# Designing a nanobody against an EVE domain-containing protein

Target, an EVE domain-containing protein: MPYFLFKTEPDVYSFDNFLHDQETIWDNVTNPQAVKFLREMPKGTKWIFYHTGDERRAVGTGTVLSVDPTDPKVPIVKVKVGKPLKTPKTLAEIKANPIFAQSPLVIIGRLSVVPLTEDQWDWFLILQLQIEDRRS

Starting nanobody binder, numbered sequentially along the chain: DVQLVESGGGLVQAGGSLRLSCAASGFTEEVLYEYWGRQAPGKGREWVSDIEAESGSTYYASSVKGRFTISRDNAKNTLYLQMNNLKPEDTALYYCVKLLYSSLTLRPVWGQGTQVTVSS

The predicted pose of the binder on its target:
């Protein structure tokens, strides 16, 4: 199952807003390719919450609770908040990491629902990197 | 085998024009995005322009907007970049990329590139 990254402007809907709400409908996605991903992704899909604008950084996680594809141009996607990232990851750090060289995240910046590989997902989760980097 | 082959590069004086082509063969996956990037000597890759396959909408980097035009000929499976009013800073290796969709993934296919050199 692929992982995803969802982009939002923090002035519109921030991770703090998401923490407060606990669950919300992920709407205001108009790019047809992003909508295609949302319409087709399975329940339980895990994703990275990414702040655009001046921040340009990943800050937390979420999970897809349900997808109602009745209107394929406007799928109703219910999401639940996950956890804040212990160490937020900036776009500069993402671009500097060669595991993202083939990622749509660095190739086409205007895509707001971005598929991730398992290695890219693991890199965002600081606990995984800390466990593997045990040398001192 | 999947291949993207660029052509149309060359040496041109500032203010001149070139038309780049990107011919594609050997894949059947749905293409979501087609784009032109460039890489100047000693610098990182830069997105220049892209076109969304479904909508036909076009997008441009601010540095080329109004001077470059991306287009596509579906019958020839060829992507174009018309470059007008070329400047020395446009000197770079120009390459095309297609983002292929399959099973909730996007896989890029890269061309080798065609050199554009703009003399002052």
């Amino acid at each position: 199952m692929p992982y995803f990254l969802f982009k939002t402007e923090p002035d519109v809907y921030s991770f703090d807003n998401f923490l407060h709400d606990q669950e919300t409908i992920w709407d205001n996605v108009t790019n047809p390719q992003a909508v295609k991903f949302l319409r087709e992704m399975p329940k339980g899909t895990k994703w990275i919450f990414y702040h655009t604008g001046d921040e340009r950084r990943a800050v937390g996680t979420g999970t897809v609770l349900s997808v109602d594809p009745t209107d394929p141009k406007v799928p109703i996607v219910k999401v639940k908040v996950g956890k804040p990232l212990k160490t937020p990851k900036t776009l500069a750090e993402i671009k500097a990491n060669p595991i993202f060289a083939q990622s749509p995240l660095v190739i086409i910046g205007r895509l707001s629902v971005v598929p991730l590989t398992e290695d890219q997902w693991d890199w965002f989760l600081i606990l995984q990197l800390q466990i593997e980097d045990r040398r001192s | 085998d999947v291949q993207l082959v660029e052509s149309g590069g060359g040496l041109v004086q500032a203010g001149g024009s070139l038309r780049l082509s990107c011919a594609a063969s050997g894949f059947t996956e749905e293409v979501l995005y087609e784009y032109w990037g460039r890489q100047a000597p000693g610098k990182g890759r830069e997105w220049v322009s892209d076109i969304e396959a479904e909508s036909g909408s076009t997008y441009y980097a601010s540095s080329v907007k109004g001077r470059f035009t991306i287009s596509r000929d579906n019958a020839k499976n060829t992507l174009y970049l018309q470059m007008n009013n070329l400047k020395p800073e446009d000197t770079a290796l120009y390459y095309c990329v297609k983002l292929l969709y399959s099973s909730l993934t996007l896989r890029p296919v890269w061309g080798q590139g065609t050199q554009v050199t703009v003399s002052s």

All structures and outcomes here are computed predictions, and none has been verified by measurement.

## L99Y+P108L

Problem: In which direction does L99Y+P108L move predicted binding?

Solution: Sharply downward. In the starting binder's CDR3, L99 rests against target I107 and I108, and P108 against target Q102 and I107. The variant cannot be placed reliably, so its contacts are unknown, though larger side chains may crowd this patch. The start remains the working design.

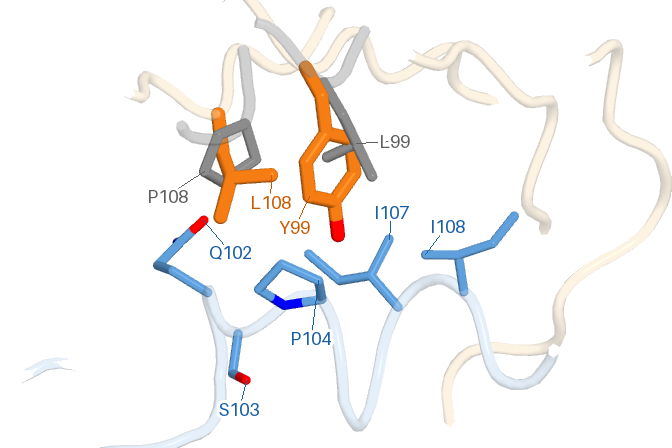
L99Y+P108L is overlaid on the earlier pose near target Q102, I107 and I108, with old side chains gray, new ones orange and target residues blue. Only one of the repeated predictions is pictured each time, with dashes for its possible hydrogen bonds; the text counts only contacts that most of the models share.

## Y33F

Problem: Would one expect Y33F to bind less well than the working design?

Solution: No, better binding is expected. Binder Y33, in CDR1, hydrogen-bonds to target N31 and lies against Q33, I108 and L111. Phenylalanine gives up the bond but keeps the packing, suggesting that this partly hydrophobic site prefers the ring without a hydroxyl. Y33F is carried forward.

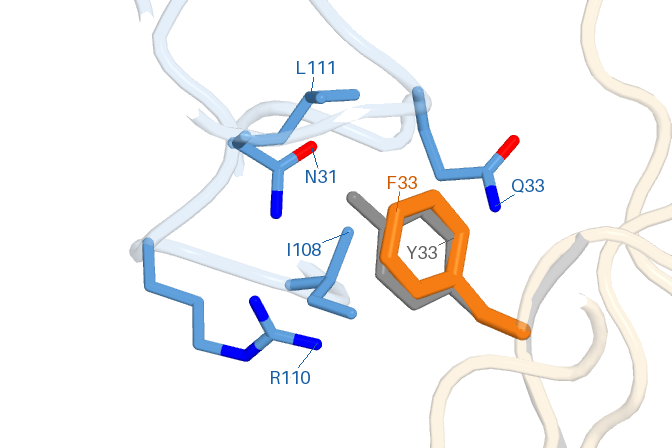
Y33F is shown among target N31, Q33, I108 and L111.

## D50L+V97R

Problem: What is the predicted effect of D50L+V97R on binding?

Solution: Decline, and a large one. Binder D50, in CDR2, touches target I108 and forms a salt bridge with R110, while binder V97 in CDR3 has no lasting contact. No dependable pose emerges. Removing an acid and adding a positive charge may both be unfavorable opposite an arginine. Neither swap is kept.

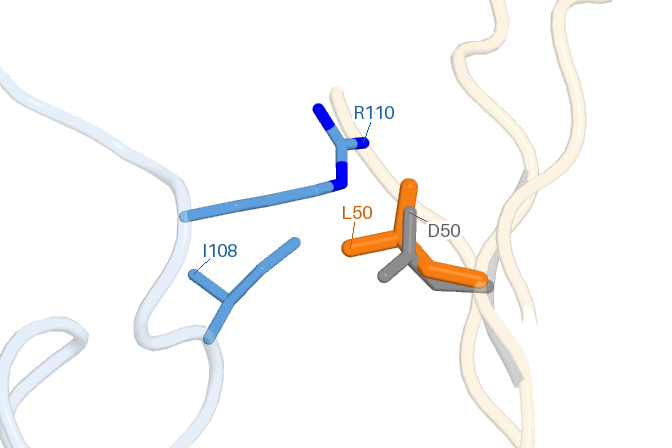
D50L is overlaid on the earlier pose beside target I108 and R110.

## F33G+L104M

Problem: Would F33G+L104M be preferred for engaging the target?

Solution: No, the working design is predicted to bind far better. Without the ring, binder G33 only grazes target Q33. In CDR3, L104 reaches target P2, F4, F37, E40 and M41, whereas methionine reaches only E40. The pose shifts, and lost hydrophobic packing at either site could be responsible.

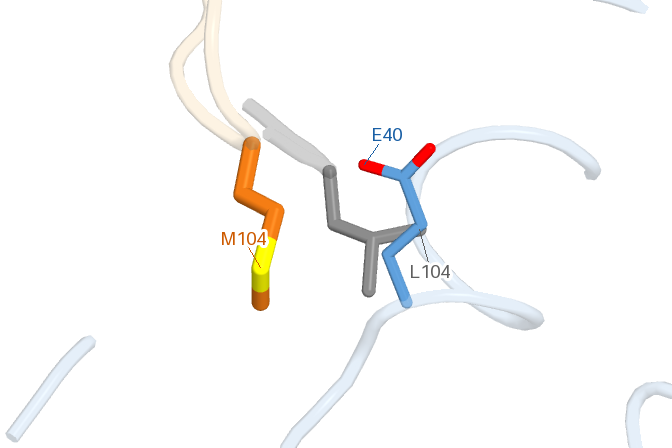
L104M is shown by target E40, with the old binder overlaid on the new pose.

## L32A+E52D

Problem: Does L32A+E52D improve recognition of the target?

Solution: Yes, modelled recognition improves. In CDR1, alanine touches target Q33 as leucine does. In CDR2, the shorter acid keeps the hydrogen bond to target N31 but trades its packing and salt bridge with R110 for contact with P32. Binder E54 now also meets target P32, and binder L106 meets target Q33. Shorter side chains may allow a closer fit, though neither swap can be credited alone. Both join the working design.

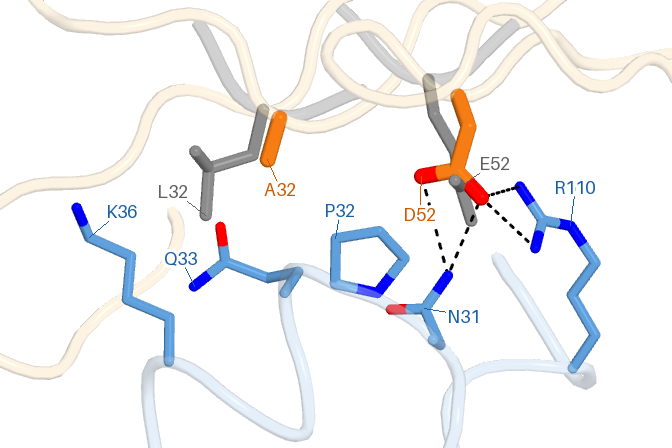
L32A+E52D is shown with target N31, P32, Q33 and R110.

## E30D+F33M

Problem: Which binds more strongly, E30D+F33M or the working design?

Solution: The working design, by a wide predicted margin. Binder E30, in CDR1, forms a salt bridge with target K36 that aspartate loses, perhaps for lack of reach. Binder F33 by now contacts target N31, Q33, I108, R110 and L111, of which methionine retains only I108. Hydrogen bonds from binder Y35 to the target I107 backbone and from binder D52 to target N31 also disappear.

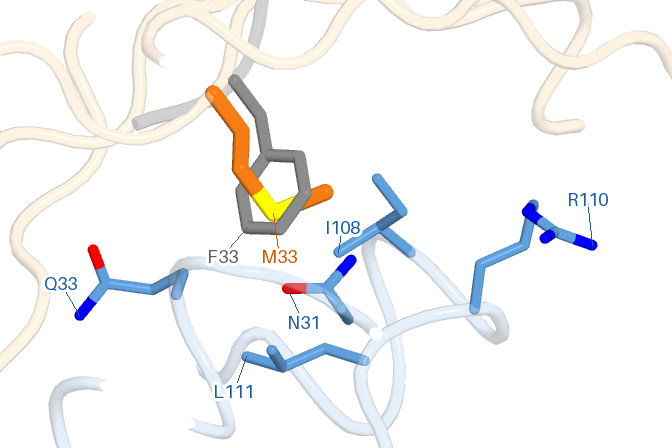
F33M is shown among target N31, Q33, I108, R110 and L111.

## A32H+F33E

Problem: Which way does predicted binding move with A32H+F33E?

Solution: Steeply downward, so the variant is dropped. Binder H32 gains a hydrogen bond to target Q33 and contact with K36, and binder E33 forms a salt bridge with target R110. Yet the ring's packing is gone, along with the hydrogen bonds from binder Y35 and D52. The new polar contacts apparently cannot repay those losses.

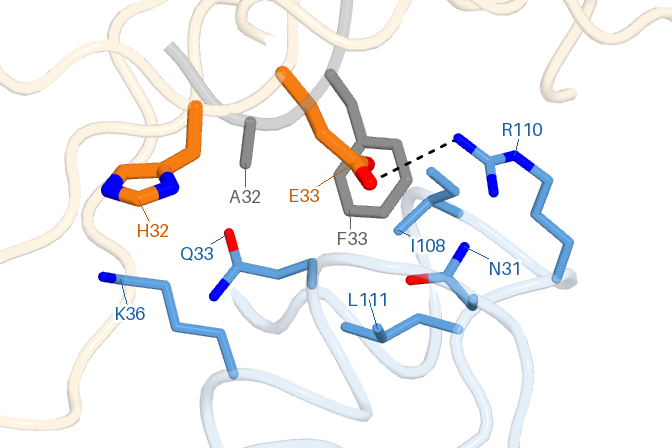
A32H+F33E is shown with target Q33, K36, I108 and R110.

## E54A

Problem: Should one anticipate weaker binding from E54A?

Solution: No, comparable binding is anticipated. At this CDR2 position, both glutamate and alanine lean on target P32, so the acidic group seems to add little. The working design keeps E54.

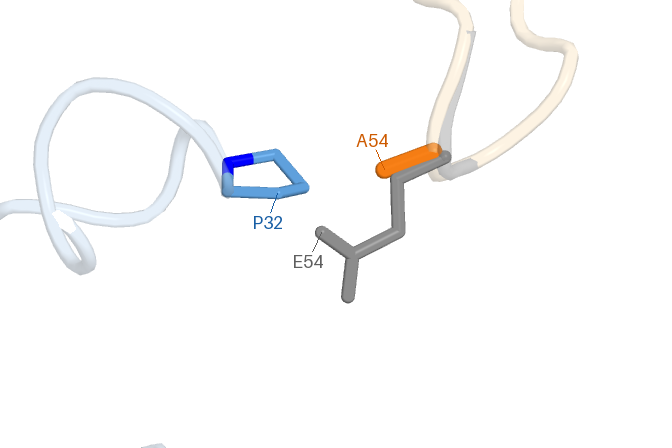
E54A is shown beside target P32.

## F33M+E54D

Problem: What verdict describes the expected effect of F33M+E54D on binding?

Solution: Deterioration, and it is severe. Binder M33 retains only target I108 and L111 of the ring's partners, and binder D54 lets go of target P32. Binder Y35 and W47 pick up target I108, but binder D52 loses its hydrogen bond and L99 its packing. A flexible chain may be a poor substitute for a flat ring. Both swaps are discarded.

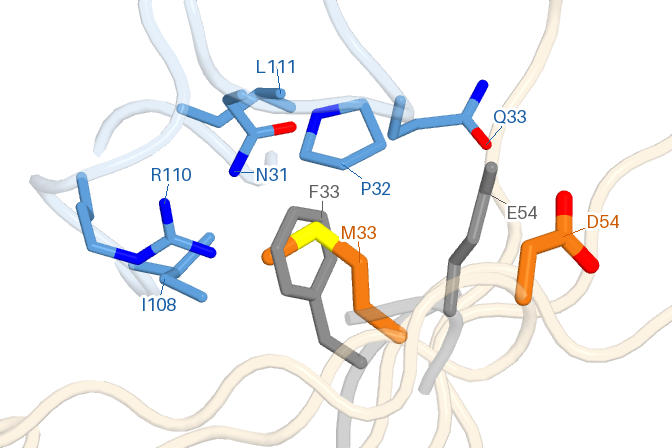
F33M+E54D is shown with target P32, I108 and L111.

## F33H+D52K

Problem: Is F33H+D52K preferable to the working design?

Solution: No, the working design is expected to bind much better. The variant has no trustworthy pose from which to read contacts. Histidine makes the ring facing target I108 and L111 more polar, while lysine replaces the acid bonded to target N31 with a positive charge near R110. Either could do harm.

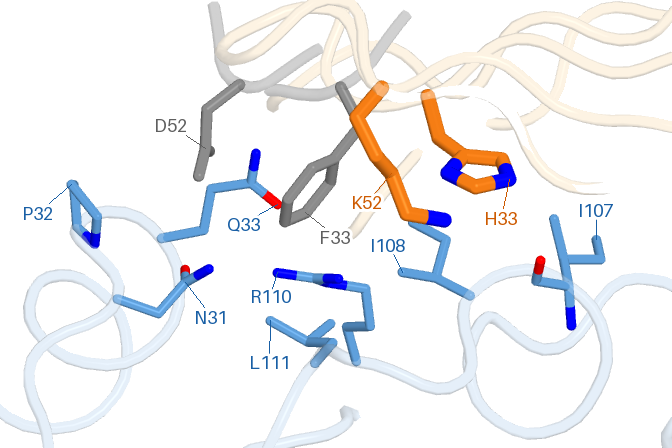
F33H+D52K is shown with target N31, P32, I108 and R110.

## L106F+P108M

Problem: Does L106F+P108M confer better recognition?

Solution: No, predicted recognition worsens greatly, and the working design stands. In CDR3, L106 touches target Q33, F37 and P104, while phenylalanine touches F4, F37 and P115. Binder M108 keeps target Q102 but exchanges I107 for P104. The binder shifts, losing its Y35 hydrogen bond and its F33 contact with target L111. Extra bulk may push it out of register.

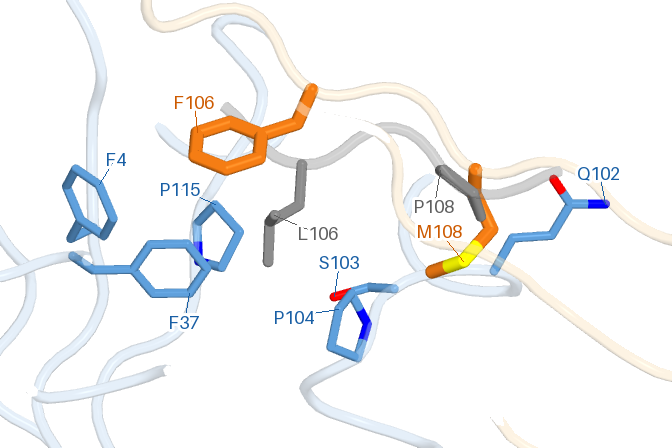
L106F+P108M is shown near target F4, F37, Q102 and P104, with the old binder overlaid on the new pose.

## E34S+E54A

Problem: How does E34S+E54A rank against the working design?

Solution: The variant is predicted to bind more strongly. Binder position 34, in CDR1, makes no stable target contact before or after, and position 54 still touches target P32. Since E54A alone changes little, E34S probably matters, by itself or in combination, but the contacts do not explain why. Both swaps are carried forward.

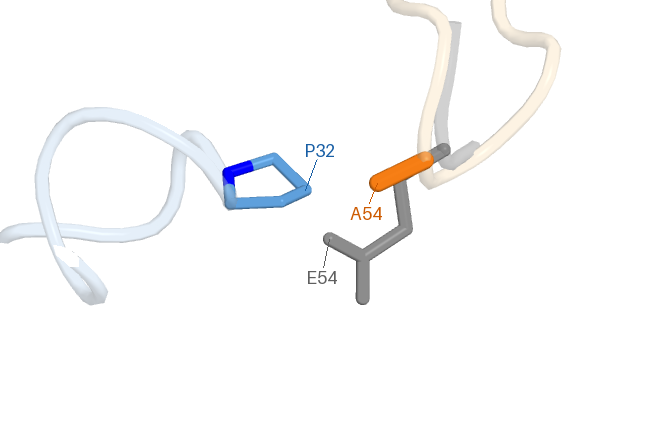
E54A is shown next to target P32.

## F33A+L99F

Problem: In which direction does F33A+L99F shift modelled binding?

Solution: Far downward, so neither swap stays. Binder F99 keeps target I107 and I108 and adds P104, but binder A33 holds none of the ring's contacts. Binder Y35 and D52 again lose their hydrogen bonds. A ring added at 99 does not seem to replace the one removed at 33.

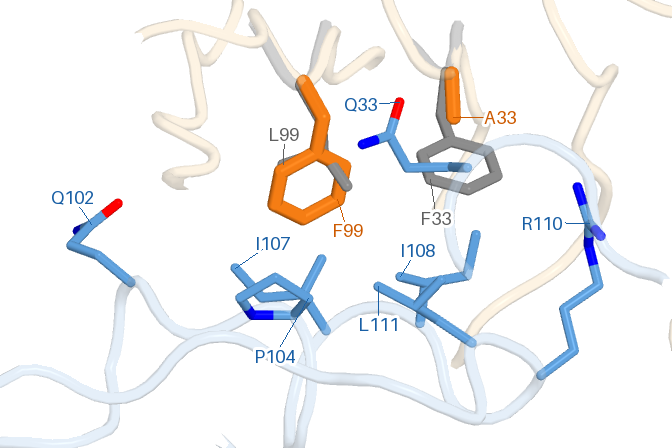
F33A+L99F is shown with target Q33, P104, I107 and I108.

## F33L+D50I

Problem: Would one expect F33L+D50I to bind less well than the working design?

Solution: Yes, much weaker binding is expected, and the variant is set aside. Its placement is uncertain. Leucine lacks the flat face that binder F33 presents, and isoleucine cannot reproduce binder D50's salt bridge to target R110. Hydrophobic character alone seems insufficient here.

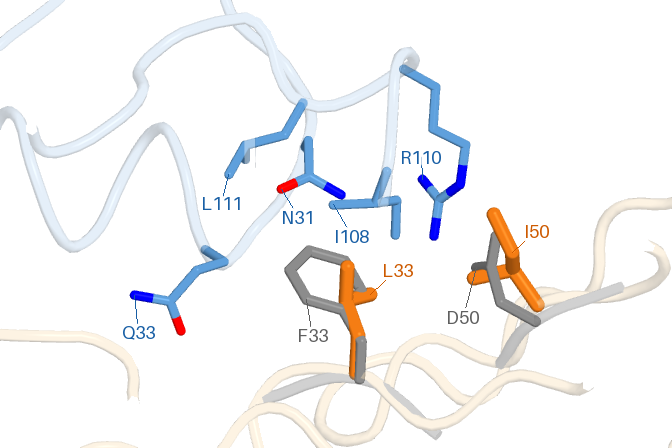
F33L+D50I is overlaid on the earlier pose near target I108, R110 and L111.

## Y35P+Y59D

Problem: What is Y35P+Y59D predicted to do to binding?

Solution: Weaken it. In CDR1, proline loses Y35's packing and backbone hydrogen bond with target I107 and touches I108 instead. In CDR2, Y59 lies against target R110, which aspartate merely brushes despite its opposite charge. New contacts from binder W47 to target I108 and G109, and from the binder S57 backbone to target R110, apparently do not compensate. The swaps are not kept.

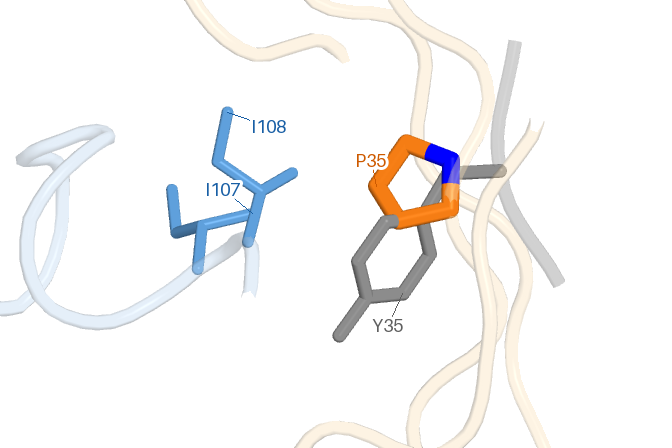
Y35P is shown beside target I107 and I108.

## What the target wants from a binder

The best design carries L32A+Y33F+E34S+E52D+E54A and is predicted to bind far better than the start, with a confidently modelled interface.

Final sequence: DVQLVESGGGLVQAGGSLRLSCAASGFTEEVAFSYWGRQAPGKGREWVSDIDAASGSTYYASSVKGRFTISRDNAKNTLYLQMNNLKPEDTALYYCVKLLYSSLTLRPVWGQGTQVTVSS

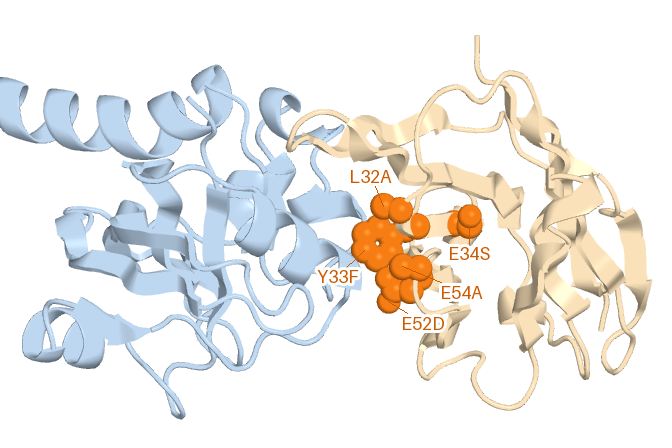
The final complex shows the target in pale blue and the binder in pale orange, with side chains that differ from the start as orange spheres.

The predictions favor phenylalanine at binder position 33, spanning target N31, Q33, I108, R110 and L111. It outperforms tyrosine, and every variant replacing it fares far worse, although each includes a second swap. They also favor retaining the hydrophobic CDR3 residues: L99 and P108 against target I107, L104 against target F4 and M41, and L106 against target F37 and P104.

Around this core, the favored design pairs binder E30 with target K36, and binder D50 and Y59 with target R110. Binder Y35, D52, Y101 and W110 hydrogen-bond to the target's I107 backbone, N31, E40 and Q102, respectively, though no swap tests Y101 or W110. Small side chains suit binder positions 32, 34 and 54.

Judging from paired swaps, the predictions discourage removing the binder's aromatic contacts, replacing its acid at 50 with a hydrophobic residue, adding positive charge at 52 or 97, and enlarging its CDR3 contact residues.